Designing a minibinder against an Acidianus DUF1854 domain-containing protein

Target sequence: MVLEKYIKKLNIINNLNVIKINTDNTIDISVNGKIYKNMKIVKPFPISRPEIIMLVNNDIVFTLKDYRDNKILNDVVSKIYFTPKIIKILSLDTSGDEFIWKVETNYGTTEITTRGRSSVMRFENRIVIIDTSDIVYEIEDISKIDKKSRKLIENII

Starting binder, 91 residues: SIFEFIKLLYKYLVDGKPSDKTLELAQEIFKESKNFKEALEKVEEKIKNSKKKKEYKEVLVIIMDLLQLKKQMDPEIYKILKRRLILNFSS

Modelled complex:
Amino acid sequence: MVLEKYIKKLNIINNLNVIKINTDNTIDISVNGKIYKNMKIVKPFPISRPEIIMLVNNDIVFTLKDYRDNKILNDVVSKIYFTPKIIKILSLDTSGDEFIWKVETNYGTTEITTRGRSSVMRFENRIVIIDTSDIVYEIEDISKIDKKSRKLIENII
Amino acid sequence: SIFEFIKLLYKYLVDGKPSDKTLELAQEIFKESKNFKEALEKVEEKIKNSKKKKEYKEVLVIIMDLLQLKKQMDPEIYKILKRRLILNFSS
Repeated sequence: MVLEKYIKKLNIINNLNVIKINTDNTIDISVNGKIYKNMKIVKPFPISRPEIIMLVNNDIVFTLKDYRDNKILNDVVSKIYFTPKIIKILSLDTSGDEFIWKVETNYGTTEITTRGRSSVMRFENRIVIIDTSDIVYEIEDISKIDKKSRKLIENII
Repeated sequence: SIFEFIKLLYKYLVDGKPSDKTLELAQEIFKESKNFKEALEKVEEKIKNSKKKKEYKEVLVIIMDLLQLKKQMDPEIYKILKRRLILNFSS
């Protein structure tokens, strides 16, 4: 009973229409024909479940368990929550206290520094890597990257 | 507290995980830590030295989720979420 009341306040929905994208990174949306303005997009689990978002304003909260099927939302969220995708691992030095990576990403080739093994997390085939500047990098699917890259990372995942 | 907020979100949004025990271990780590860096160091030590290695790996994920969430969430958003989701459960 208490659980059911709390679930209702999350307003878990499967659809919405994006009406407007505001300059402050809020959005105006339509849900069941009603318009809600200035919704802030929040990821409650940015590392473990980045597909879950909450839309929040002073009046209401909406929750999508997976926003990625909404093409406009996917574009907006990608701009707000910058997460470079690692396409290729060029080198990985694990000899020191910090790991030094040279990686090719969808935003270009870069060098990242991570705190040891604890900054590398695996969720099935998705690998999340957080650098010392708290930038989040992601290998979307380890089974689909090239063999050299997979071999470089295999002992730390 | 932020942990009560996170426990509720996990319970409603993420089927079956993390466990209440894992959330309690995470809360204990944060109580003993001055900041996120110290919390991460303690969890790393526990992963190396504890028989609860699996649970502390889950604690690590919770800490990383919280760290990133805290960066994106200003105090006004947290107040709104707390008010909408938590304060109405008196009794």

The starting binder lays helix 1 against a hydrophobic surface that includes target Y6, I7, L10 and F45. Helix 4 runs along target loop residues K43 to S48 and covers target strand residues M121, F123 and I130, while helix 3 reaches target S118. All structures and binding outcomes here are computed predictions, not experimental measurements. Residues belong to the binder unless marked as the target's.

1. For Y12I, M64F and L67Y together, the predicted binding call is a gain. I12 keeps the tyrosine's contacts with target I7 and L10 and adds target Y6. F64 adds target S119 to its partners, and Y67 hydrogen-bonds to target D134, which leucine cannot do, although K71 loses its salt bridge there. No single substitution can be credited, and all three are carried forward.

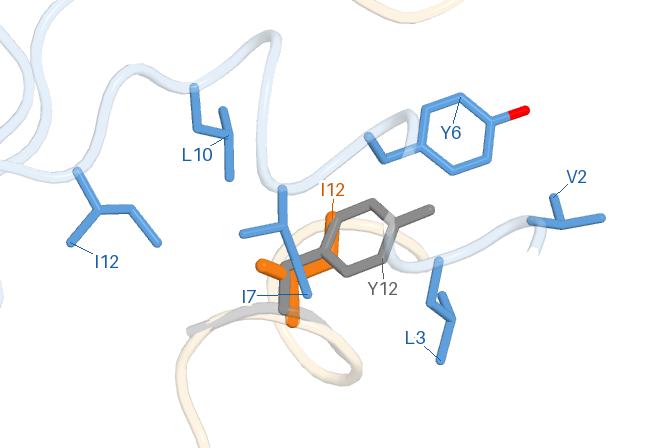
Y12I beside target Y6, I7 and L10, with the old side chain gray, the new one orange and target residues blue. The close-ups each come from a single predicted structure, whose polar contacts are dashed; the description keeps to bonds found in a majority of the models.

2. With L9Q, Y10F and L81A, the computed outcome against the best design so far is a loss. F10 still rests on target F45, but polar Q9 only grazes target Y6, F45 and M54. A81 barely reaches target V56, where leucine covered target V56 and V61. Thinner hydrophobic packing is the likely cost, and the design is set aside.

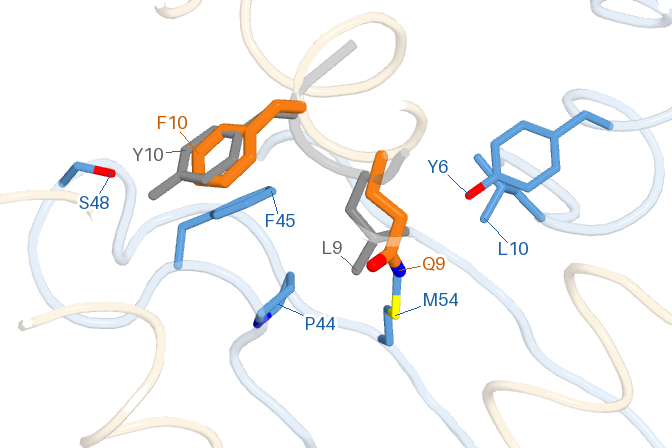
L9Q and Y10F near target L10, F45 and M54.

3. Predicted binding strength for the Q72R, I77V and R83E variant is higher than for the best design so far. R72 stays against target Y81 but moves its hydrogen bond to the backbone of target I80. V77 keeps target K40 and V56 while releasing target V42, and E83 gives up the salt bridge to target D59. These contacts do not readily explain the gain. All three substitutions are kept.

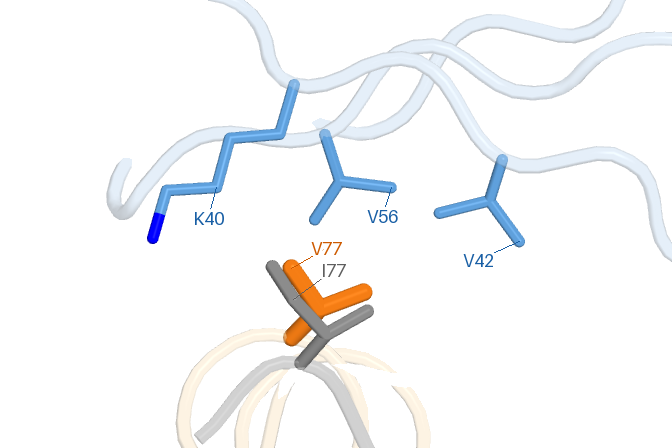
I77V among target K40, V42 and V56.

4. In mutant D65I, modelled binding is greatly diminished. Aspartate hydrogen-bonds to the backbone of target I47 and S48 and to the target S48 side chain. Isoleucine's side chain can make none of these bonds, and the variant cannot be reliably placed on the target. The carboxylate appears to anchor this loop, so D65 stays.

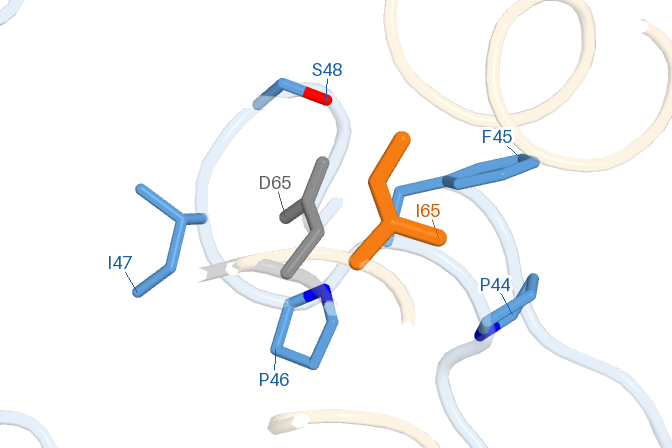
D65I laid onto the earlier design's pose, beside target P44 to S48.

5. For I86G, the predicted call is a gain. This loop position hardly meets the target: isoleucine brushes target Y6, and glycine target K9. Elsewhere, L9 picks up target M54 and R84 loses a backbone hydrogen bond with target K9. Glycine's flexibility may help nearby residues settle, though the contacts leave the cause open. G86 is carried forward.

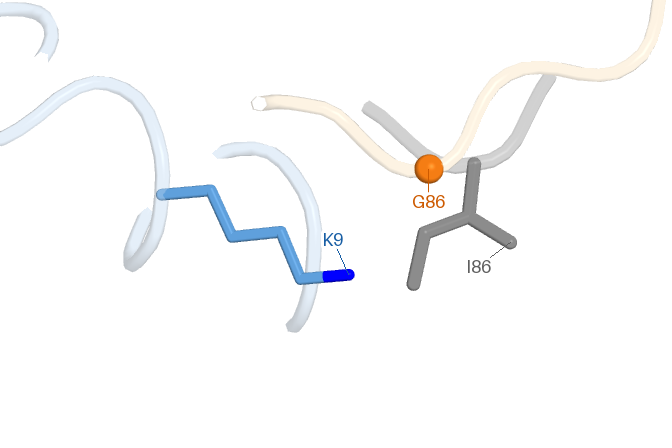
I86G near target K9.

6. With I6R, E41D and E44L, the computed outcome is a large loss. R6 keeps target F45 and adds a hydrogen bond to the backbone of target P44, while D41 loses a marginal contact with target R115. L44 still touches target S118 but forfeits glutamate's hydrogen bond there and its salt bridge to target R115. That polar loss is a plausible cause, though it is not isolated. None is kept.

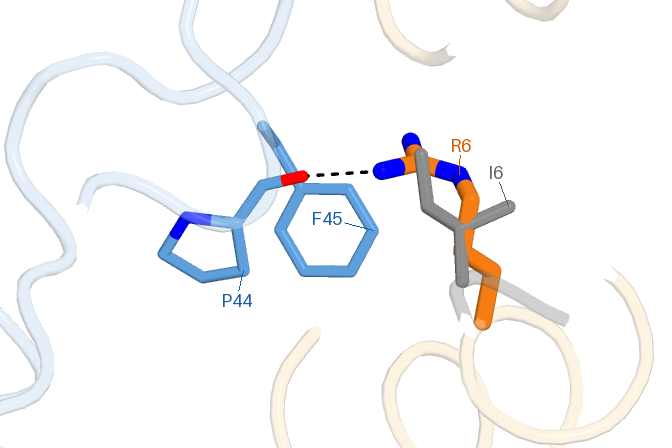
I6R beside target P44 and F45.

7. Expected binding strength for the Q68H, V77I and L81M variant is about level with the best design so far. H68 keeps target P46 and I47 and adds target D134. I77 holds target K40 but drops target V56, and M81 retains target M54 and V56 but not target V61. These fairly conservative exchanges seem tolerated together, but are not adopted.

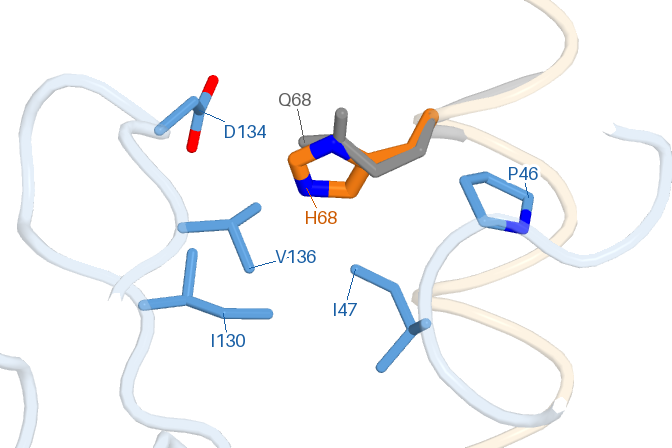
Q68H near target P46, I47 and D134.

8. In the mutant combining L9V, I12L and L13W, modelled binding is diminished. All three positions lose target L10. V9 adds target P44, L12 moves to target I12 and K65, and bulky W13 lies against target F45, R49 and I52. The new shapes appear to shift helix 1 into a poorer fit despite remaining hydrophobic, and the design is dropped.

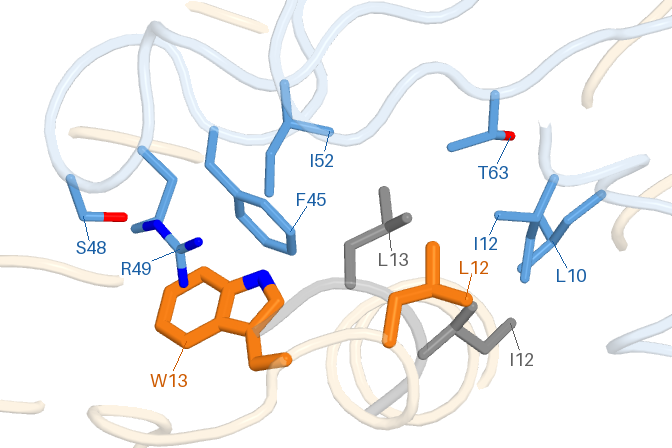
L13W and I12L near target I12, F45, R49 and I52, with the old binder laid onto the new pose.

9. For Y10F, D65A and L85A, the predicted call is a large loss. No dependable bound arrangement emerges. Previously, Y10 met target F45, L85 met target K9 and L10, and D65 hydrogen-bonded to the target loop. Given design 4, the missing carboxylate is the leading suspect, although the other substitutions may contribute. All are discarded.

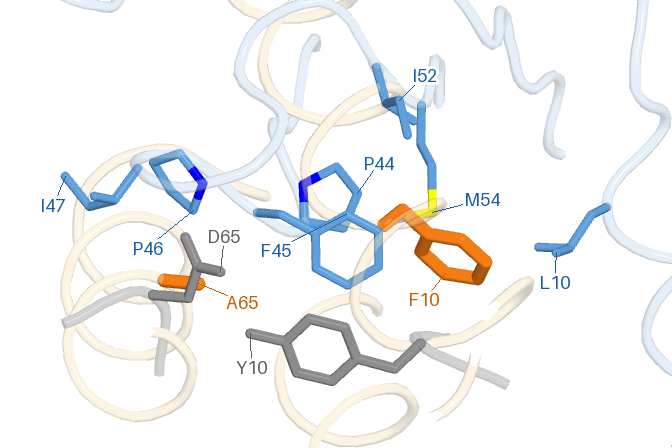
D65A and Y10F laid onto the earlier design's pose, near target F45, P46 and I47.

10. With E41Q, F64L and V77Y, the computed outcome against the best design so far is a loss. Q41 makes no lasting contact, and Y77 keeps valine's partners. L64 holds target M121 and I130 but loses target I47. Target R115 also loses L40 and comes close to K37, a potentially repulsive pairing. The cause cannot be singled out, and none is retained.

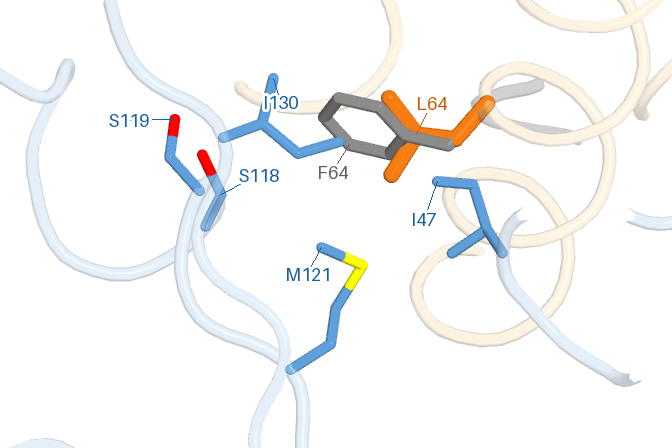
F64L among target I47, M121 and I130.

11. Predicted binding strength for F64M is about level with the best design so far. Methionine, the starting residue, covers target I47, M121 and I130 just as phenylalanine does. An aromatic ring therefore seems unnecessary, which suggests that design 1 owes more to its other substitutions. F64 remains.

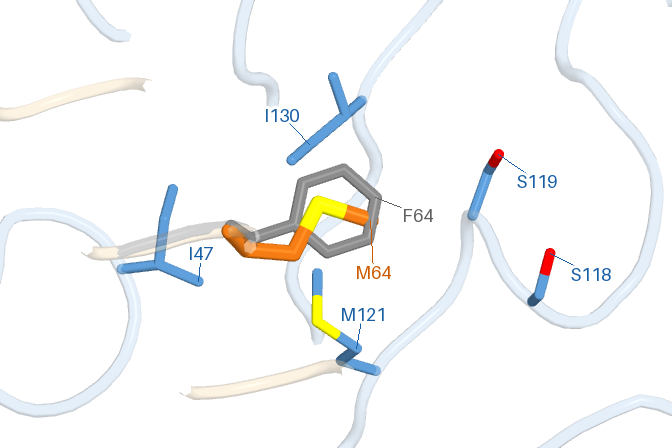
F64M among target I47, M121 and I130.

12. In the mutant carrying F5N, I12V and E44L, modelled binding is diminished. N5 meets target Y6, whereas phenylalanine skimmed target M54, and V12 trades target Y6 for target L3. L44 scarcely reaches target S118 and again lacks glutamate's polar bonds. This strengthens the case for E44 without proving it, and the design is set aside.

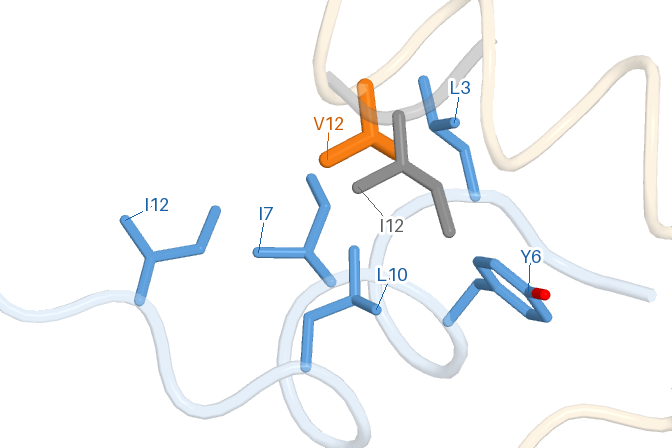
I12V beside target L3, Y6, I7 and L10.

13. For Y10M, the predicted call is essentially no change. Methionine lies against target F45 as tyrosine does, so this contact appears to need neither the ring nor the hydroxyl. Y10 stays.

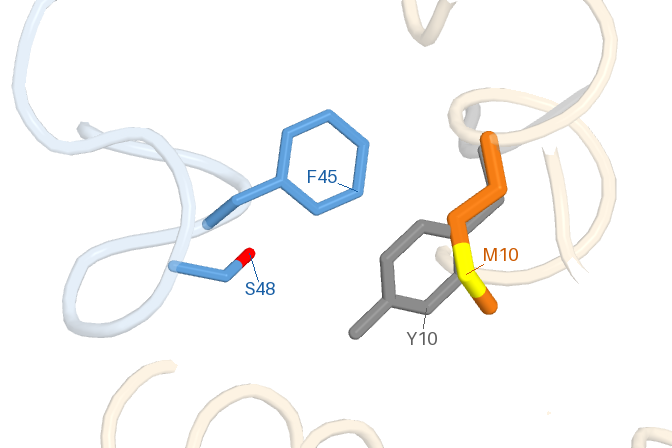
Y10M near target F45 and S48.

14. With L85M, the computed outcome is a wash. Methionine keeps target L10 and exchanges target K9 for target Y6, suggesting that either hydrophobic side chain can cover this part of the target helix. L85 is retained.

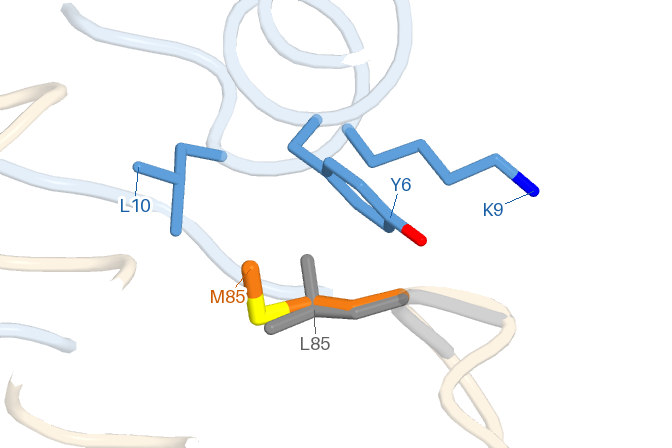
L85M beside target Y6, K9 and L10.

15. Expected binding strength for L8Q is lower than for the best design so far. Both side chains touch target Y6, but a polar amide probably suits that aromatic surface less well. L87 also loses target Y6, while Y67 replaces F36 at target D134. The substitution is not kept.

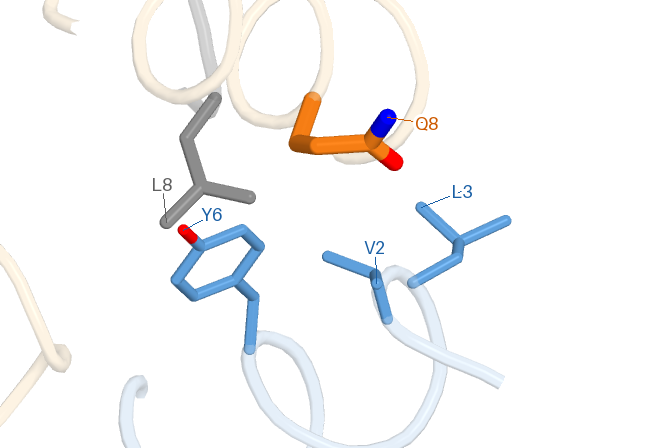
L8Q near target V2, L3 and Y6.

The best overall is design 5, which carries Y12I, M64F, L67Y, Q72R, I77V, R83E and I86G. It is predicted to bind far better than the starting binder, with a confidently modelled interface.

Final sequence: SIFEFIKLLYKILVDGKPSDKTLELAQEIFKESKNFKEALEKVEEKIKNSKKKKEYKEVLVIIFDLYQLKKRMDPEVYKILKERLGLNFSS

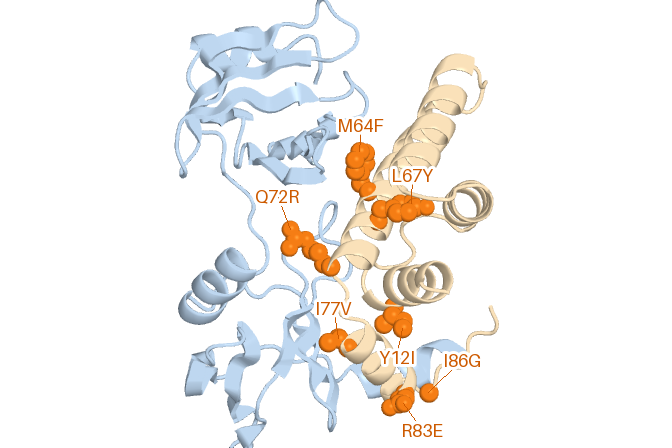
The final complex, with the target pale blue, the binder pale orange and side chains that differ from the start as orange spheres.

The predictions favor a binder that combines polar anchors with broad hydrophobic packing. The clearest requirement is aspartate at position 65, hydrogen-bonded to target I47 and S48. Glutamate at 44, facing target R115 and S118, also appears valuable, though that evidence comes from combined substitutions. On helix 1, aliphatic L8, L9, I12 and L13 suit the surface around target Y6, L10 and F45. Position 64 accepts phenylalanine or methionine against target M121 and I130, and positions 10, 81 and 85 also tolerate methionine. Glycine is favored over isoleucine at 86.

The changes to avoid, on these predictions, are replacing either acidic anchor with a nonpolar residue and making position 8 polar. A polar residue at 9, tryptophan at 13 and alanine at 81 also warrant caution, although each appears only alongside other substitutions.